Interviewer: The target is SsrA-binding protein from Alphaproteobacteria, the partner of tmRNA in rescuing stalled ribosomes. What kind of surface does the binder cover?

Designer: A mixed one. Strands and loops offer greasy side chains, exposed backbone and many positive charges, with a short stretch of helix at one edge. Every structure we discuss is a computed model, and every verdict on binding is a predicted score for the interface, not a laboratory measurement.

Interviewer: Here are the two chains.
Target: MAKGTISTGRIAENRKARHEYQIEEKVEAGLILLGSEVKSLRNGRASIAESYAGEDRGRLVLFNANIPIYEPARVNHEPKRPRELLVKVRERNRMLGLIRREGMTLVPLAMYFNDRGVAKIQIGLAKGRKKQDKRQADKDRTWNRDKARLLRTRNN
Starting binder, 92 residues: DDDLKIIEKTLKLGGRPARVIIFNNGDDVLVWAMMEDEDPPGYLIVKDEKDLDKVAKIVEEASDAEDAKELLEKVKKALEELGKEAEIHIDN

The two are predicted to dock like this:
């Protein structure tokens, strides 16, 4: 072990994503994290298998990533809270455009500490939906119909 | 408690908007800064620091900087004058 080694290495991996999607491009992003989340990640117990990146109010956001609570902390974070992804403005705008116009899926592939000890996440840019989404799309079609009816009632 | 704290600031650097985000990175503090459309994001790692409000005050005092890079350099210098170790990194 090198003396003075900072905390580095893989925290989580989405191994199934690589065979469920055709990954066209990979982009590294930073994460805005809470102190309790950083402590939890140093234990190496995050899950990104069911996570996805999407738009929220013009920002690129990581959804449904699970960073477990850090048991020794007096107060803790919500494990699946949305977390903003940090990229260059031009890259953010490009990725949001790909979601909006091309139907691209942004799938997290790996989360890790870089050589400076800073948490990073690799995002894969993939065409289309994974094979299993046919059943989920049917559920979403039903939900979207019901939601549109509900919103029309609220908006009178 | 700083374990649930993130400080976000919007500053005008050289008359242009910039975002600055200050948060914990374990035993260190990260200062993340970027101009809205021009410079790559950059960050400063403040070693052995847990007081986000202290760092945020120093960021505010450096707001006469012309851009995010100069901001981080001014903050680094101010921290070093207080005996802190800090390093700047630029994302590509």

Interviewer: How does the starting binder sit on that surface?

Designer: Binder D3 pairs with target K39 and bonds to G35 and S36. Binder L4 rests on V75, N76 and H77, while I6, I21 and F23 gather around I32. Binder W32 covers L86, and L30 and Y43 cover V118. At the far end, binder H89 meets R116 and D91 pairs with K120.

Interviewer: The first design combines L30V + W32Y, two neighbouring positions on the binder's third strand. How does it fare?

Designer: It is a poorer predicted binder, so the starting design remains the working design. L30 lies against V118, and the shorter V30 hardly reaches it. Y32 stays on L86 and adds an H-bond to K120, which evidently doesn't compensate. Lost greasy contact is a plausible reason, but the pair doesn't show which mutation matters more.

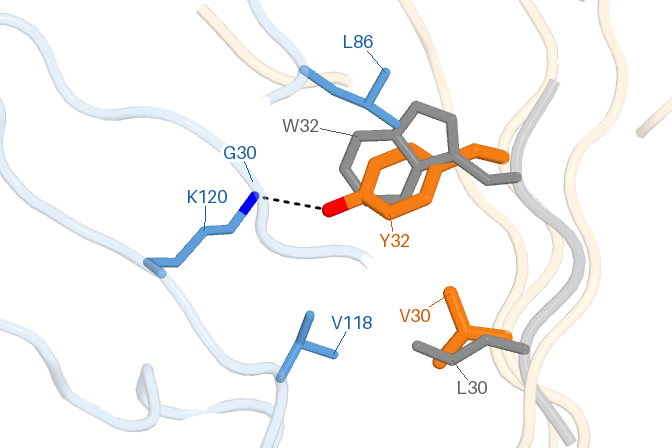
Binder mutations W32Y and L30V near target G30, L86, V118 and K120, with old side chains gray, new ones orange and target residues blue. Dashes in these pictures mark polar contacts in a single prediction; some don't hold up in repeat predictions, and the text doesn't count them.

Interviewer: Next is I21F + H89L, on the second and fifth strands.

Designer: This one scores above the working design, and both mutations carry forward. I21 touches only I32; the larger F21 covers I32 and L86. H89 has an H-bond to R116 and lies against it, whereas L89 keeps only the packing. The broader greasy contact at position 21 probably helps, though the two changes aren't separated.

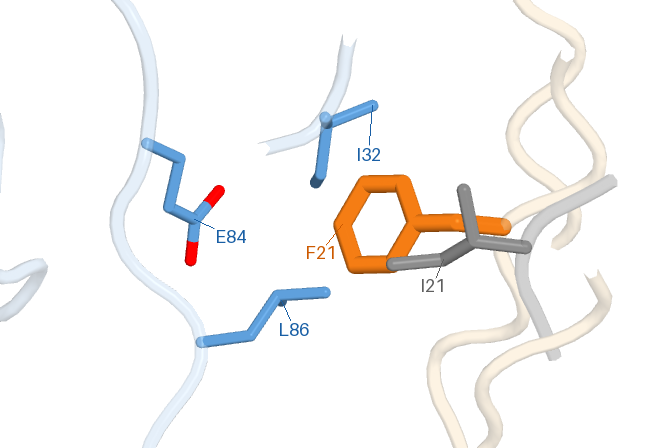
Binder mutation I21F near target I32, E84 and L86.

Interviewer: Now F23Q + P41I. One swaps an aromatic for a polar side chain on strand two, the other changes a loop proline.

Designer: Computed binding goes up, and both mutations join the working design. F23 packs on I32 and L86. Q23 instead packs on L33 and H-bonds to its backbone through the side chain. P41 has no steady contact, while I41 reaches L86, V87 and K88. Binder E8 also gains a salt bridge with R59. A polar side chain that can satisfy exposed backbone, plus new greasy contact, may explain the gain, but the credit stays shared.

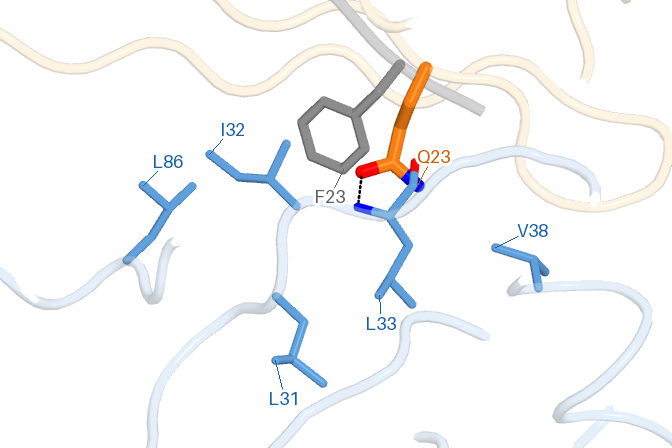
Binder mutation F23Q near target L31, I32, L33, V38 and L86.

Interviewer: What about L4F + R19Y, a bigger loop side chain and the loss of a charge on strand two?

Designer: The design is predicted to bind much more weakly, and neither mutation is kept. L4 rests on V75 and N76; F4 leaves them for S36. R19 packs on R59 and has a salt bridge with E84, while Y19 finds no steady partner. Tyrosine carries no charge to pair with E84, which may contribute. Binder D3 also loses part of its hold on S36.

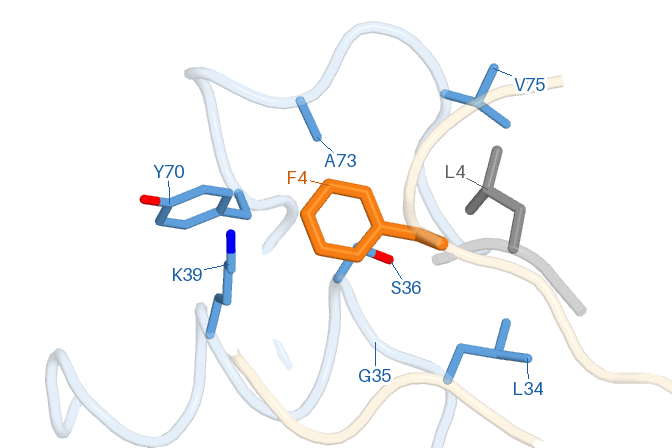
Binder mutation L4F near target L34, G35, S36, K39, Y70, A73 and V75.

Interviewer: The following design carries D3H + I45H, placing histidine in the first loop and on strand four.

Designer: It scores below the working design, which stays unchanged. H3 keeps the backbone bonds to G35 and S36, but the salt bridge between D3 and K39 becomes an H-bond. I45 packs on R116 and V118; H45 gives that up for a side-chain H-bond to the backbone of R116. Losing a negative charge beside a lysine, and greasy contact on strand four, are both reasonable suspects.

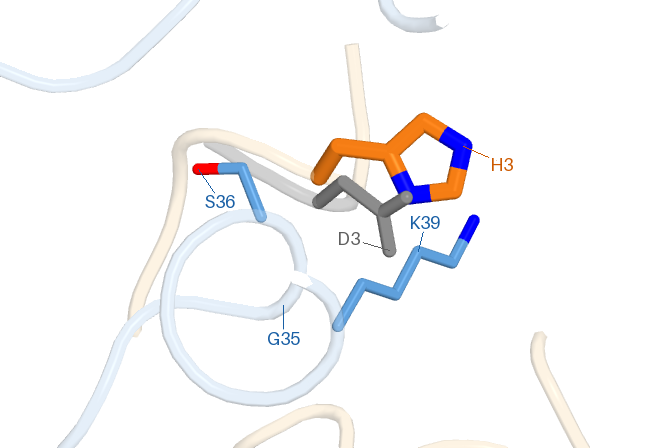
Binder mutation D3H near target G35, S36 and K39.

Interviewer: L4M + R19K is gentler on paper: one greasy side chain for another, one positive charge for another.

Designer: The pair is predicted to be neutral, so the working design keeps L4 and R19. M4 still covers V75 and N76 and picks up H77. K19 loses the salt bridge with E84 and remains close to R59, a like charge. Similar size and charge could explain why so little changes overall.

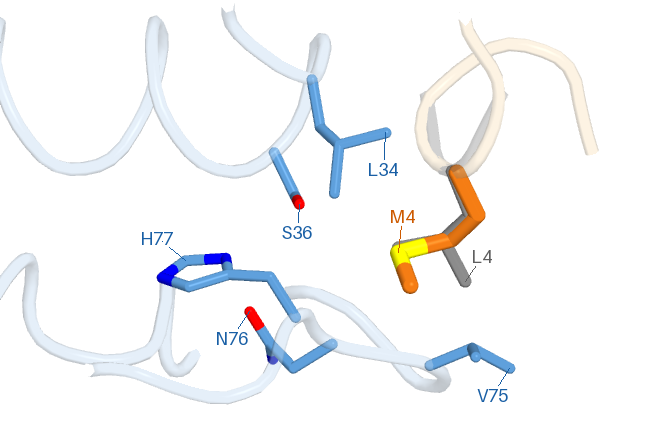
Binder mutation L4M near target L34, S36, V75, N76 and H77.

Interviewer: How about W32E + L89V, which puts an acid on strand three and trims a side chain on strand five?

Designer: Computed binding goes down sharply, and the working design stands. W32 packs on G30, L86 and V118. E32 makes only faint contact with L31, I32 and L86. At the other site, L89 lies against R116, and V89 scarcely meets it. Replacing a large aromatic with a charged side chain on a greasy patch is the likelier problem, but that is an inference, since L89V comes along too.

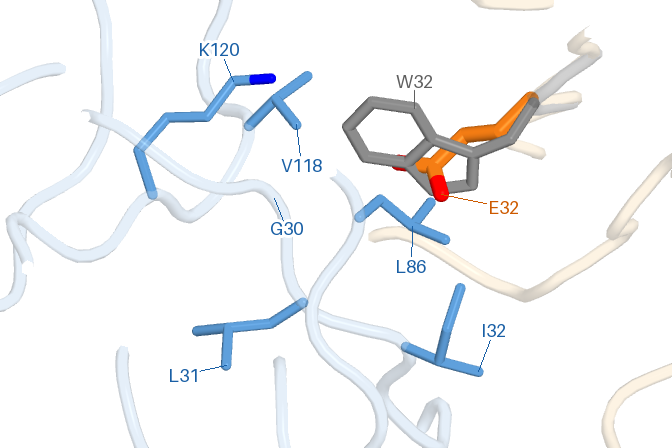
Binder mutation W32E near target G30, L31, I32, L86, V118 and K120.

Interviewer: R19Y + Q23Y puts two tyrosines on strand two.

Designer: This is a far poorer predicted binder, and the working design is retained. R19 has its salt bridge with E84, and Q23 bonds to the backbone of L33. For the variant, the model gives no placement trustworthy enough to read contacts from, so the contacts can't explain the drop. R19Y also appears in the L4F design, which falls just as clearly, but both times it has a partner.

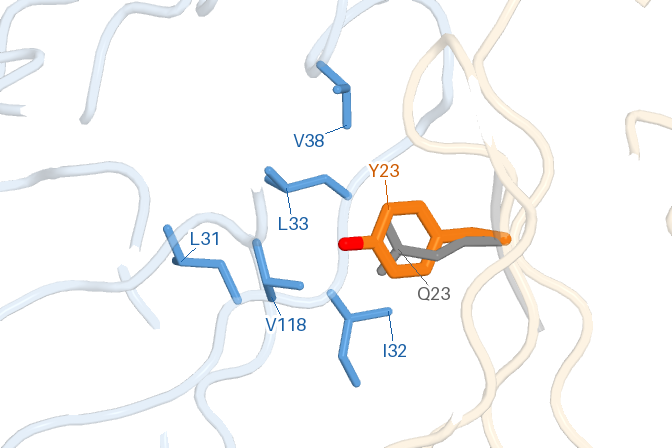
Binder mutation Q23Y, with the variant laid onto the earlier design's pose, near target L31, I32, L33, V38 and V118.

Interviewer: Then D39F + D91S removes two acids from binder loops.

Designer: It is predicted to be deleterious, so both acids stay in the working design. D39 packs on K88 and R90, with a salt bridge and a backbone-directed H-bond to R90. F39 only grazes V89. D91 has a salt bridge with K120, which S91 replaces with an H-bond. Giving up negative charge on a positively charged surface fits the drop.

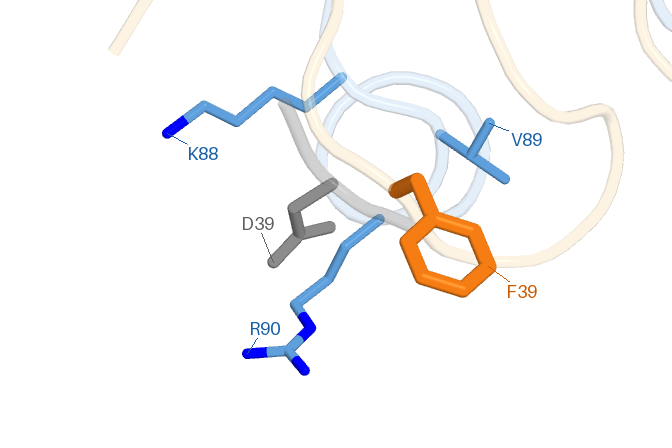
Binder mutation D39F near target K88, V89 and R90.

Interviewer: Does I6Y + D27N, with both positions in loops, change anything?

Designer: Very little: it scores level with the working design and isn't adopted. I6 packs on I32, L33 and L34, and Y6 holds on to I32 and L34. D27 hardly meets R42, and N27 has no steady contact. An aromatic side chain can still cover greasy neighbours, which may be why position 6 tolerates the swap.

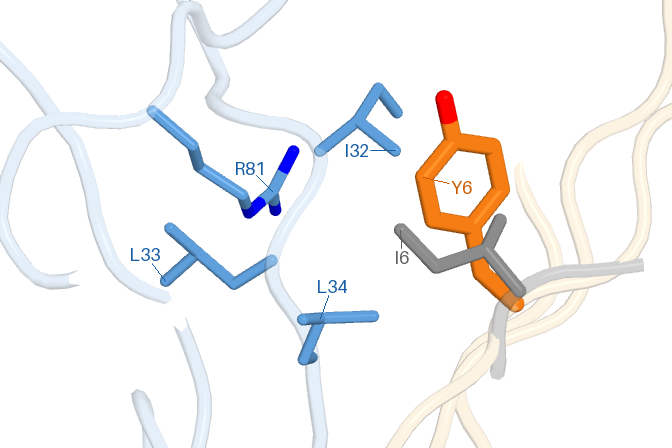
Binder mutation I6Y near target I32, L33, L34 and R81.

Interviewer: L4N + N25Y makes one position more polar and the other larger.

Designer: Again, the prediction is neutral, and the working design is unchanged. N4 gives up packing on V75 and N76 for H-bonds to S36 and to the backbone of G35, S36, V75 and N76. N25 bonds to the backbone of G117; Y25 bonds to that of A119 and packs on V38 and V118. Meanwhile, D3 loses several contacts with S36. The new contacts perhaps offset the lost ones.

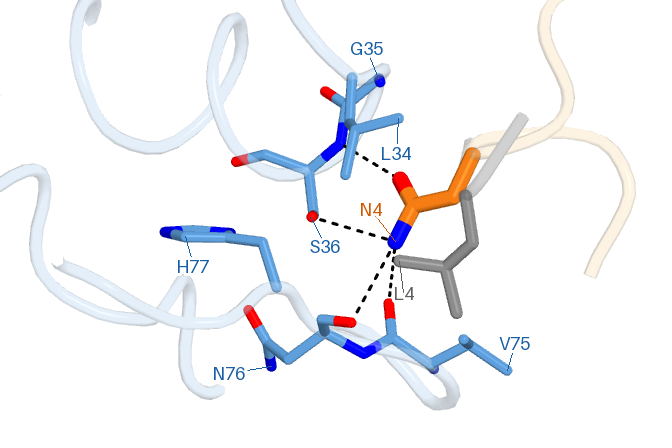
Binder mutation L4N near target L34, G35, S36, V75, N76 and H77.

Interviewer: R19K returns, now with G42L on strand four.

Designer: This pair is a better predicted binder, and both mutations carry forward. The contacts don't clearly say why. K19 again loses the salt bridge with E84, and neither G42 nor L42 has a steady target contact. F21 gains packing on E84 and W32 on I32, but both also appear in the neutral L4M + R19K design. Binder D39 even gives up R90 for the backbone of V89.

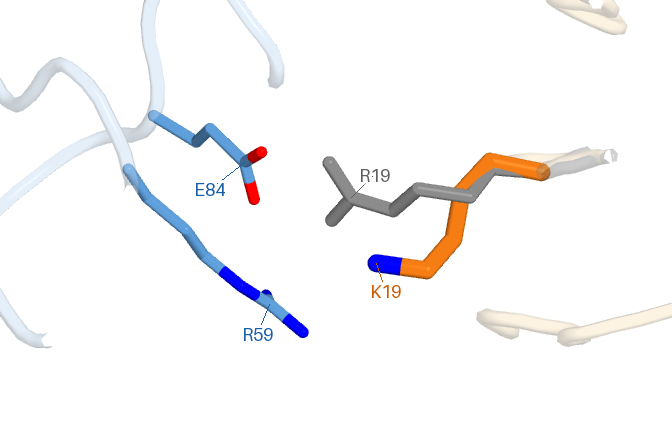
Binder mutation R19K near target R59 and E84.

Interviewer: From there, Q23L + L89D makes one site greasy and the other acidic.

Designer: Its score is about the same, so Q23 and L89 remain. L23 loses the H-bond to L33 and makes only slight contact with I32 and L33. D89 trades packing on R116 for a salt bridge with it, while binder E87 loses its own salt bridge to that arginine. An acid suits an arginine, so the second change may offset the first, but the pair can't prove it.

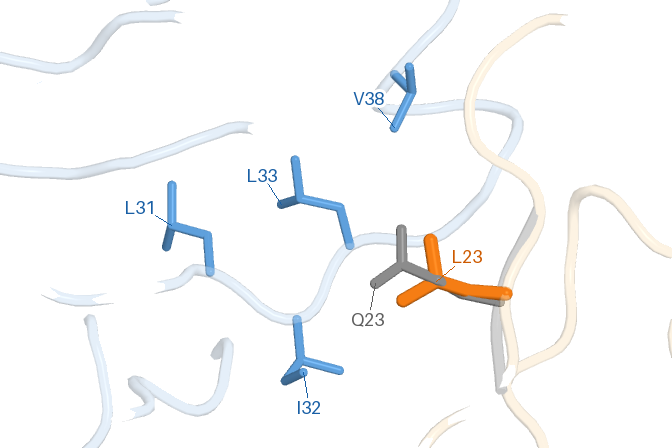
Binder mutation Q23L near target L31, I32, L33 and V38.

Interviewer: What happens with D27E + D91Q, a longer acid in one loop and a neutral side chain in another?

Designer: The design is predicted to bind far more weakly, and the working design holds. D27 packs on K3, but E27 merely brushes T5. D91 has a salt bridge with K120, and Q91, having no charge, is left with an H-bond. The whole binder also shifts in the model, so these local changes may be only part of the story.

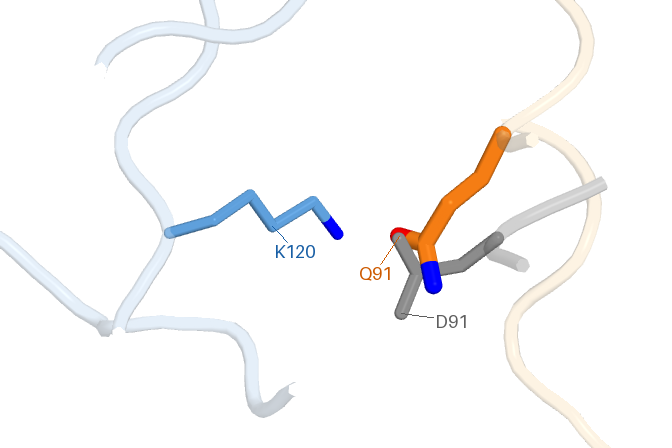
Binder mutation D91Q near target K120.

Interviewer: And E8V + D37Q, which removes an acid from strand one and another from a loop?

Designer: Computed binding drops a long way, and neither mutation is adopted. E8 has a salt bridge with R59, although it also sits near the like charge of E84. V8 packs on R59 but can't pair with its charge. D37 hardly touches V89, and Q37 has no steady contact. Losing the charge pair is a sensible suspect, though the pose shifts here too.

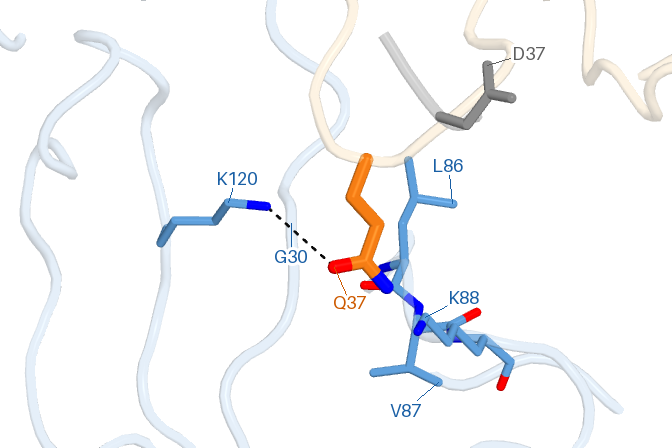
Binder mutation D37Q, with the old binder laid onto the new pose, near target G30, L86, V87, K88 and K120.

Interviewer: Which design is the overall best?

Designer: The one carrying I21F, H89L, F23Q, P41I, R19K and G42L. It scores far above the starting design, and its interface is modelled with confidence.
Final binder: DDDLKIIEKTLKLGGRPAKVFIQNNGDDVLVWAMMEDEDPILYLIVKDEKDLDKVAKIVEEASDAEDAKELLEKVKKALEELGKEAEILIDN

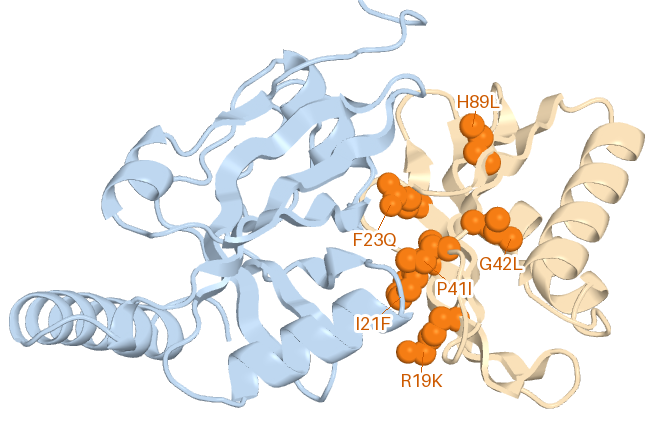
The whole final complex, with the target pale blue, the binder pale orange and the side chains that differ from the start shown as orange spheres.

Interviewer: What does this target want from a binder?

Designer: The predictions favor acids facing its positive charges: D3 by K39, E8 by R59, D39 by K88 and D91 by K120. Every design that neutralizes one of these scores lower, though always with a second mutation present.

They also favor greasy cover in the middle: F21 on I32, W32 on L86 and V118, L30 on V118, and I41 on L86 and V87. Avoid shrinking or charging that cluster. Position 23 suits glutamine, which bonds to the backbone of L33; leucine is tolerated in one pair, while tyrosine appears in a much poorer one.

Position 19 accepts lysine, but tyrosine features in two steep drops. Position 4 is forgiving of methionine and asparagine, less clearly of phenylalanine. At position 89, leucine packs on R116 and aspartate may pair with it, while valine reaches it poorly. Because mutations come in pairs, treat these as leads to test one at a time.